Side-chain changes in a minibinder against an Afipia azoreductase

The site on the FMN-dependent NADPH-azoreductase from Afipia posed a mixed chemical problem. A binder had to cover a small nonpolar patch on a helix while accommodating the acidic and basic side chains around it. The starting design, a 67-residue minibinder, faced this surface with two helices joined by a loop.

Target sequence: MAAVKILVIPGSVRESAADVRLAAAIVKEIALADHEATRISLADFALPLHEDGESTTPSVALDLKRMIGAHHAVMLVTPERHALPPPLLLNALDWLASVRERNEPPQHAFRGKPFAIASISERADGIYAAVTLRQMLTAGFGAEVIAPQLIVARGNDAFDRMDRLQDDNEFAGMQALVRALIDAAQRMM

Starting binder sequence: MKEKEKEIIRKSEEAFKEYIKRLKQAFKRYVKRLEEGDVSPEDAFYMYLNEVEVAVIFLVKRLLKAV

This is the structural model for those sequences.
Amino acid sequence: MAAVKILVIPGSVRESAADVRLAAAIVKEIALADHEATRISLADFALPLHEDGESTTPSVALDLKRMIGAHHAVMLVTPERHALPPPLLLNALDWLASVRERNEPPQHAFRGKPFAIASISERADGIYAAVTLRQMLTAGFGAEVIAPQLIVARGNDAFDRMDRLQDDNEFAGMQALVRALIDAAQRMM
Amino acid sequence: MKEKEKEIIRKSEEAFKEYIKRLKQAFKRYVKRLEEGDVSPEDAFYMYLNEVEVAVIFLVKRLLKAV
């Protein structure tokens, strides 16, 4: 059986940020499930603010699109900033929706593979960034987003020293999310 | 050299290249966390050790598949 390659994209660029730590925990679960993961930092993809009618596509937007194309599935990991995903992540997604290479249909980066959403918030009721991403990906870009999602509370306090989720339900939810994304990717391969 | 053994070597060399890449990234993140100052140096080091463990998990699983 061929390994599923999952691209893991946290929305923050600070390496101590809670969503970056959640992304690291998710990468570990993918490794333990005997599949492959690549984690990126949006700091390595210096994208200008996206404008409608932009005539020039930055090479880093093409690089990010091609990285998605090289993977079977995408795991988006977002913090919650004022009930929303961070502007950096939203801008990257806007660029991905507008980028196309010769002979590709619109929004090709979002086609033919499953997307999953994990969110981490300081607040216990931190579902809003996940809802926003789901709406943007599905209604906005026509992406296939799997039904399960992970919502982690307490931000950085959710983790022990070794970046393990301390709450048993959240940990089980993370494992279930990773399994569901792998299964969806295998069905679409 | 036999064809099967050539393929094992090729897959293993690829796995080792990825392992080294993961180690370099893990250390870069460790340095970045020290620069950010949001966590103690001791906590940053434990996070680094966890990322090294993950890199080893990936390597071992790919080497086992290559055999």

Each mutant was made from and compared with the template, meaning the best design up to that point. All structures and effects described here were predicted computationally, and none was checked by experiment. Residues belong to the binder unless assigned to the target.

The first mutant combined R22→Q, E53→D and F58→M. R22 had hydrogen-bonded to the backbone of target A37, E53 had formed a salt bridge with target K28, and F58 had rested on target V27, A31, E36 and A37. Predicted affinity decreased sharply. The mutant could not be placed reliably on the target. A shorter acid and the loss of an aromatic ring may both have hurt, but the three changes could not be separated.

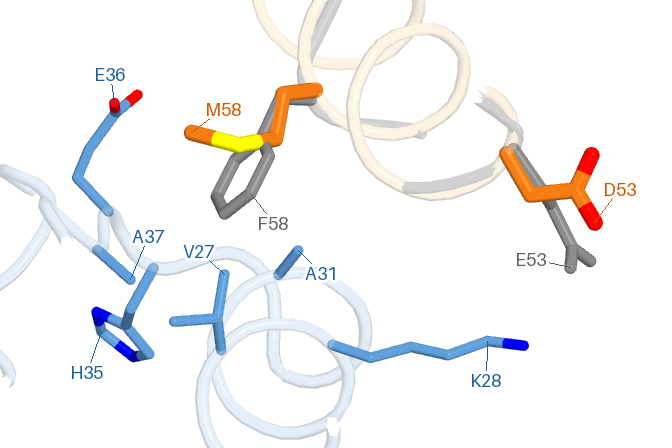
F58→M and E53→D near target V27, K28, A31, E36 and A37, with old side chains gray, new ones orange and target residues blue. Each close-up shows one of several predicted models, with close polar atoms joined by dashes; a bond that most other predictions lack is treated as absent in the text.

E36→S, M47→H and I57→D came together. Binder E36 had contacted the target loop from R14 to S16, M47 had lain against target R21 and D163, and I57 had covered target A31 and L32. The result was a large decrease in predicted affinity, with no dependable binding geometry. Putting a carboxylate against nonpolar side chains at position 57 was one plausible cause.

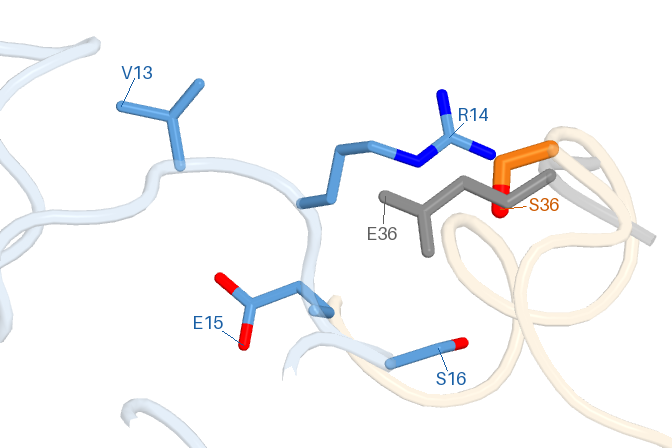
E36→S near target V13 to S16, with the mutant laid onto the template's pose.

Another mutant carried K32→Q, I57→M and R62→H. K32 had touched target E15, I57 had touched target A31 and L32, and R62 had paired with target E36. Predicted affinity fell steeply. Q32 and M57 kept the same partners, but H62 made a hydrogen bond in place of the salt bridge, and F58 lost contact with target V27 and A31. Weaker charge pairing and looser packing may both have contributed.

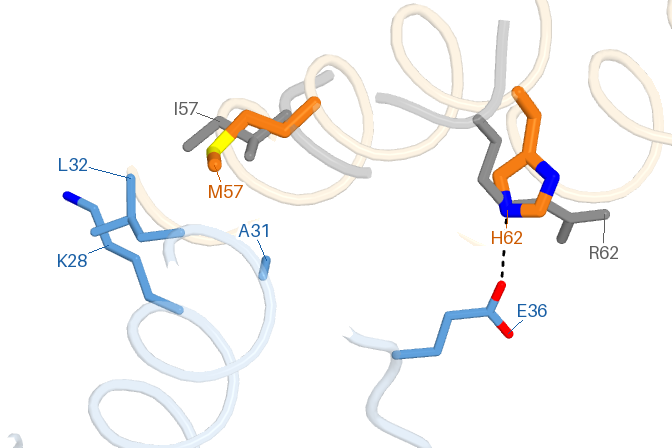
I57→M and R62→H with target K28, A31, L32 and E36.

R62→E, made alone, reversed the charge of the side chain that had paired with target E36. Predicted affinity decreased greatly, and the complex could no longer be modelled with confidence. An attraction had probably become a repulsion between two acids.

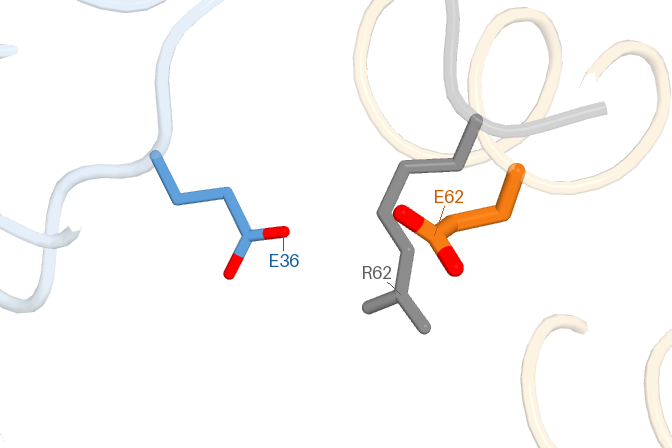
R62→E beside target E36.

R33→M replaced a first-helix arginine that had lain against target E15 and hydrogen-bonded to its backbone, close to the positive charge of target R39. Predicted affinity was essentially unchanged, and the template was kept. Methionine still touched target E15, so relief from charge repulsion may have offset the lost hydrogen bond.

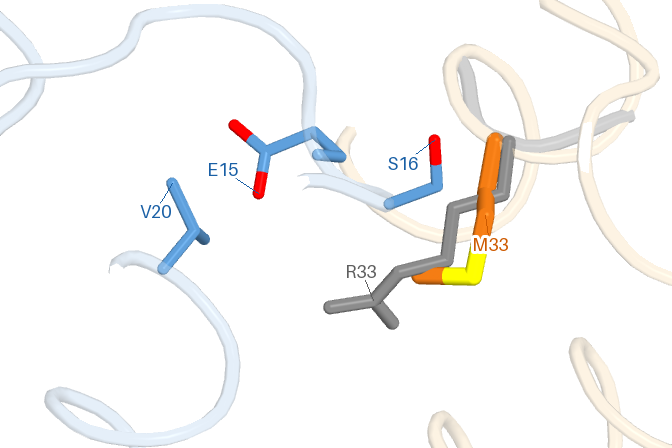
R33→M with target E15, S16 and V20.

R29→G, N50→I and E53→W altered both helices. R29 had formed a salt bridge with target E15 and touched target R39, while N50 and E53 had been polar partners of target K28. A large decrease in predicted affinity followed. G29 and W53 only grazed the target, and I50 lay against target M162. The loss of polar pairing was a likely cost, and glycine may also have destabilized the first helix.

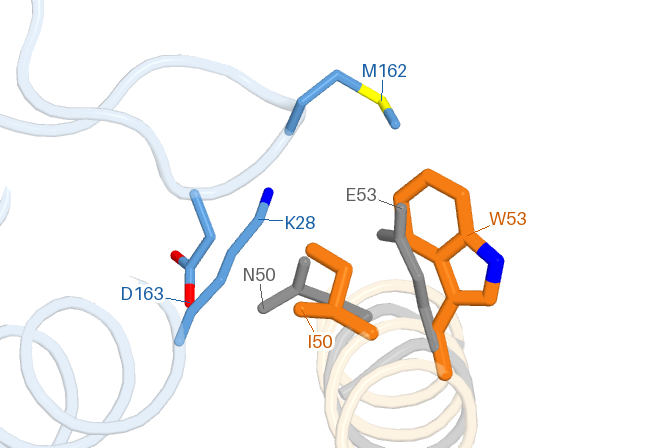
N50→I and E53→W with target K28, M162 and D163.

V54→T introduced a hydroxyl in the middle of the second helix, where valine had leaned on target K28. Predicted affinity increased, and this mutant became the template. T54 touched both V27 and K28 of the target, and I57 now also reached target K28. Threonine has nearly the shape of valine, so the gain may have come from slightly closer seating of the helix; no hydrogen bond to the target accounted for it.

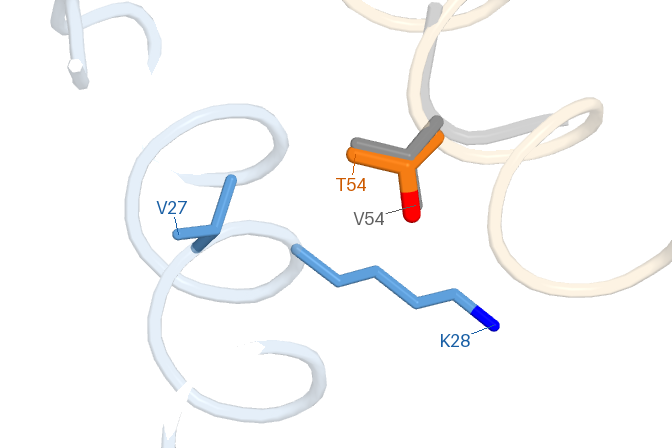
V54→T with target V27 and K28.

R22→V, E36→T and V39→N were then combined. R22 had bonded to the backbone of target A37, binder E36 had hydrogen-bonded along target R14 to S16, and V39, in the loop, had just brushed target S16. Predicted affinity dropped far below that of the template. Neither V22 nor T36 held a steady contact, N39 remained marginal, and R29 lost its salt bridge with target E15. Two new β-branched residues might have disturbed the first helix, though no single change could be blamed.

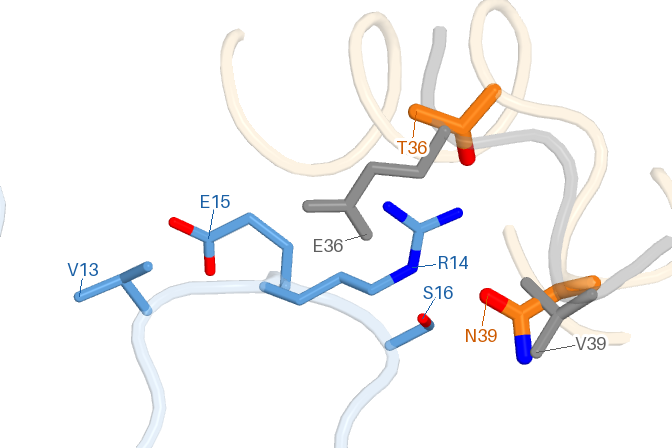
E36→T and V39→N near target V13 to S16.

I57→V removed one carbon from the side chain covering target K28, A31 and L32. The decrease in predicted affinity was large. Valine still touched target A31 and L32 but no longer reached target K28, and K61 came away from target L32. The patch appeared to need the full reach of isoleucine.

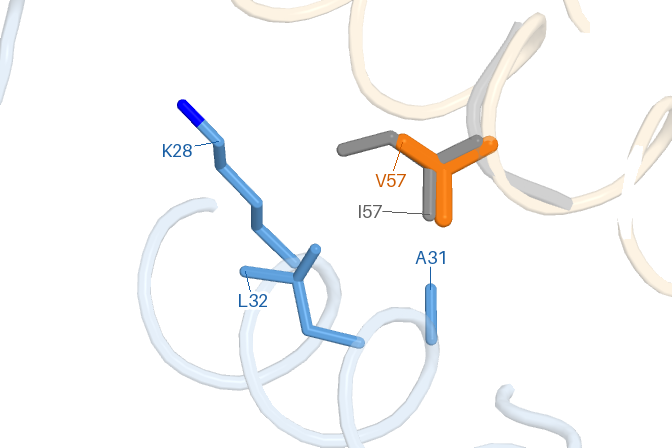
I57→V with target K28, A31 and L32.

Near the end of the second helix, K65→R replaced a lysine that had hydrogen-bonded to the backbone of target D34. This change increased predicted affinity and joined T54 in the template. Arginine kept the backbone bond and formed salt bridges with target D34 and E36, probably because its longer, broader charged end could span both acids.

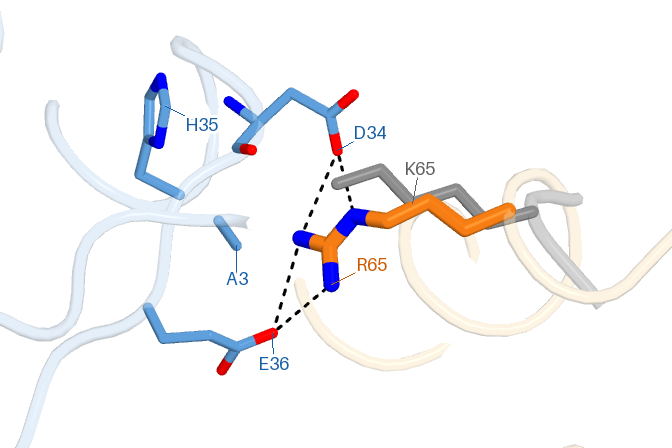
K65→R with target A3, D34, H35 and E36.

D38→N neutralized a loop residue that had paired with target R14. Predicted affinity stayed about level, so the change was not carried forward. N38 hydrogen-bonded to target S16, and V39 settled against the same serine, which may have compensated for the missing salt bridge.

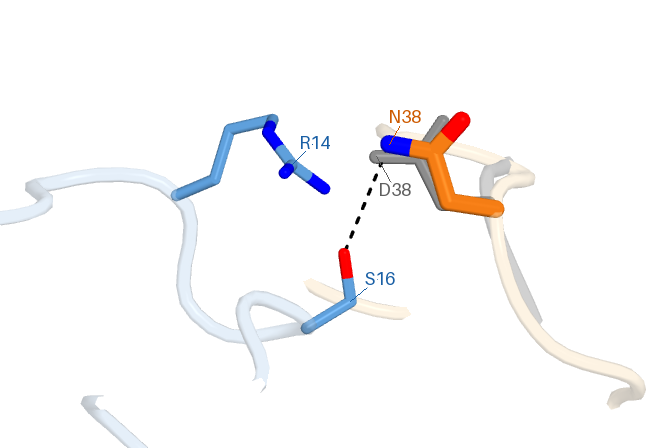
D38→N with target R14 and S16.

E36→H exchanged the binder glutamate that had lain against target R14 and E15 and hydrogen-bonded to target E15 and S16. There was no appreciable shift in predicted affinity, and the template stood. Histidine only skimmed target R14, while D38 picked up a hydrogen bond to target S16. The glutamate's contacts seemed replaceable, perhaps because water competes well for such polar groups.

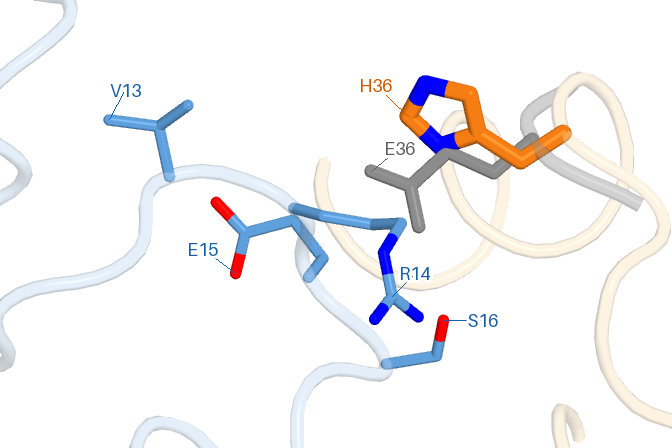
E36→H near target V13 to S16.

V39→L, E51→D and F58→H made up the next mutant. V39 had been in faint contact with target S16, E51 had paired with target R39, and F58 had covered target V27, A31, E36 and A37. Predicted affinity decreased. L39 rested on target S16 and D51 kept the salt bridge, while H58 bonded to the backbone of target A37 but lost target V27. A smaller, more polar ring may have suited the patch less well, although that change was not isolated.

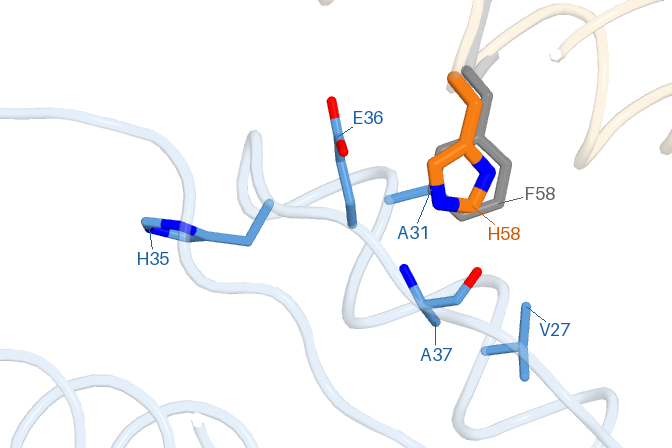
F58→H with target V27, A31, H35, E36 and A37.

E18→S, E51→Q and V56→L were also made together. Of the old residues, only E51 had held a steady contact, its salt bridge with target R39. Predicted affinity increased, and all three changes entered the template. S18 and L56 made no lasting contact, Q51 lightly touched target A24, and R29 gained a hydrogen bond to the backbone of target R39. R33 also no longer sat near that target arginine's charge. These small shifts did not clearly explain the gain or tie it to one change.

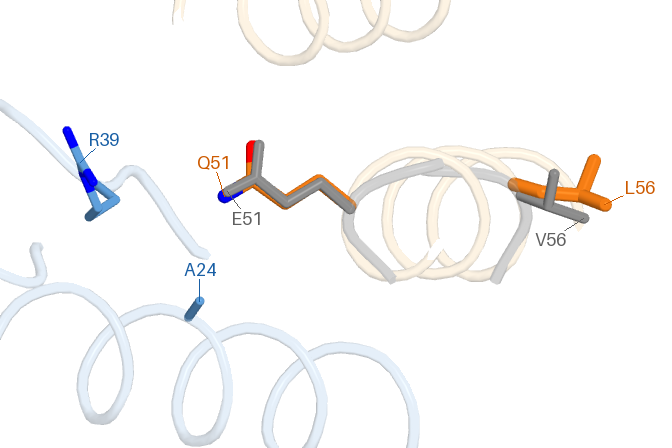
E51→Q and V56→L with target A24 and R39.

V39→G and M47→R were combined with the reversal R65→K. V39 had grazed target S16, M47 had touched target R21 and D163, and R65 had bridged target D34 and E36. Predicted affinity decreased, leaving the template in place. G39 made no steady contact. R47 paired with target E15 and D163 but sat near the positive charge of target R21, and K65 paired only with target D34. That repulsion and the lost bridge to target E36 may have outweighed the new pairings.

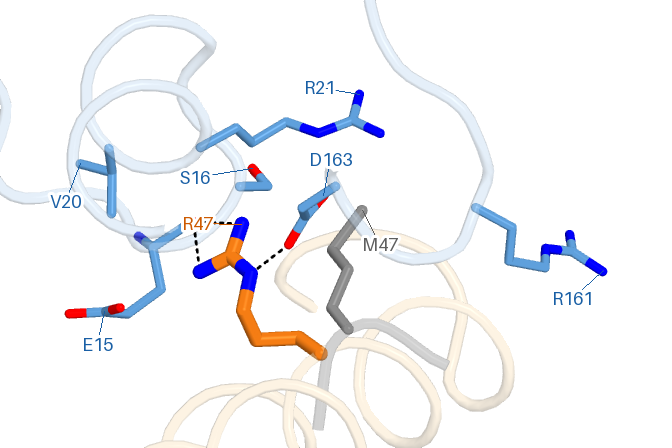
M47→R with target E15, R21, R161 and D163.

The best design overall carried E18→S, E51→Q, V54→T, V56→L and K65→R. Its predicted affinity was far higher than that of the starting design, and its interface was modelled with confidence.

Final binder sequence: MKEKEKEIIRKSEEAFKSYIKRLKQAFKRYVKRLEEGDVSPEDAFYMYLNQVETALIFLVKRLLRAV

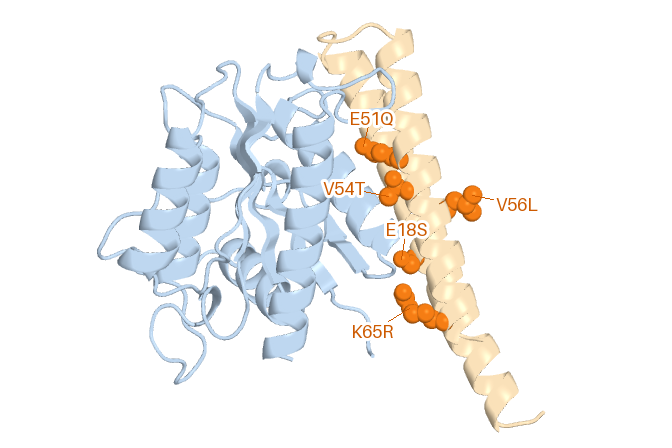
The whole final complex, with the target pale blue, the binder pale orange and the side chains that differ from the start as orange spheres.

Taken together, the predictions favored a binder whose second helix fitted closely over target V27, K28, A31 and L32, with threonine at 54, isoleucine at 57 and, on evidence from combined changes only, phenylalanine at 58. They also favored arginines at 62 and 65 facing the acidic edge formed by target D34 and E36. With less certainty, they supported polar partners for target K28 at 50 and 53, an uncharged methionine at 47, arginines at 22 and 29, and S18, Q51 and L56 as a set. Binder positions 33, 36 and 38, facing the target loop from R14 to S16, each tolerated a substitution. The clearest things to avoid were an acid at 62 and a shorter side chain at 57; charged or strongly polar replacements at 57 and 58 also appeared unfavorable.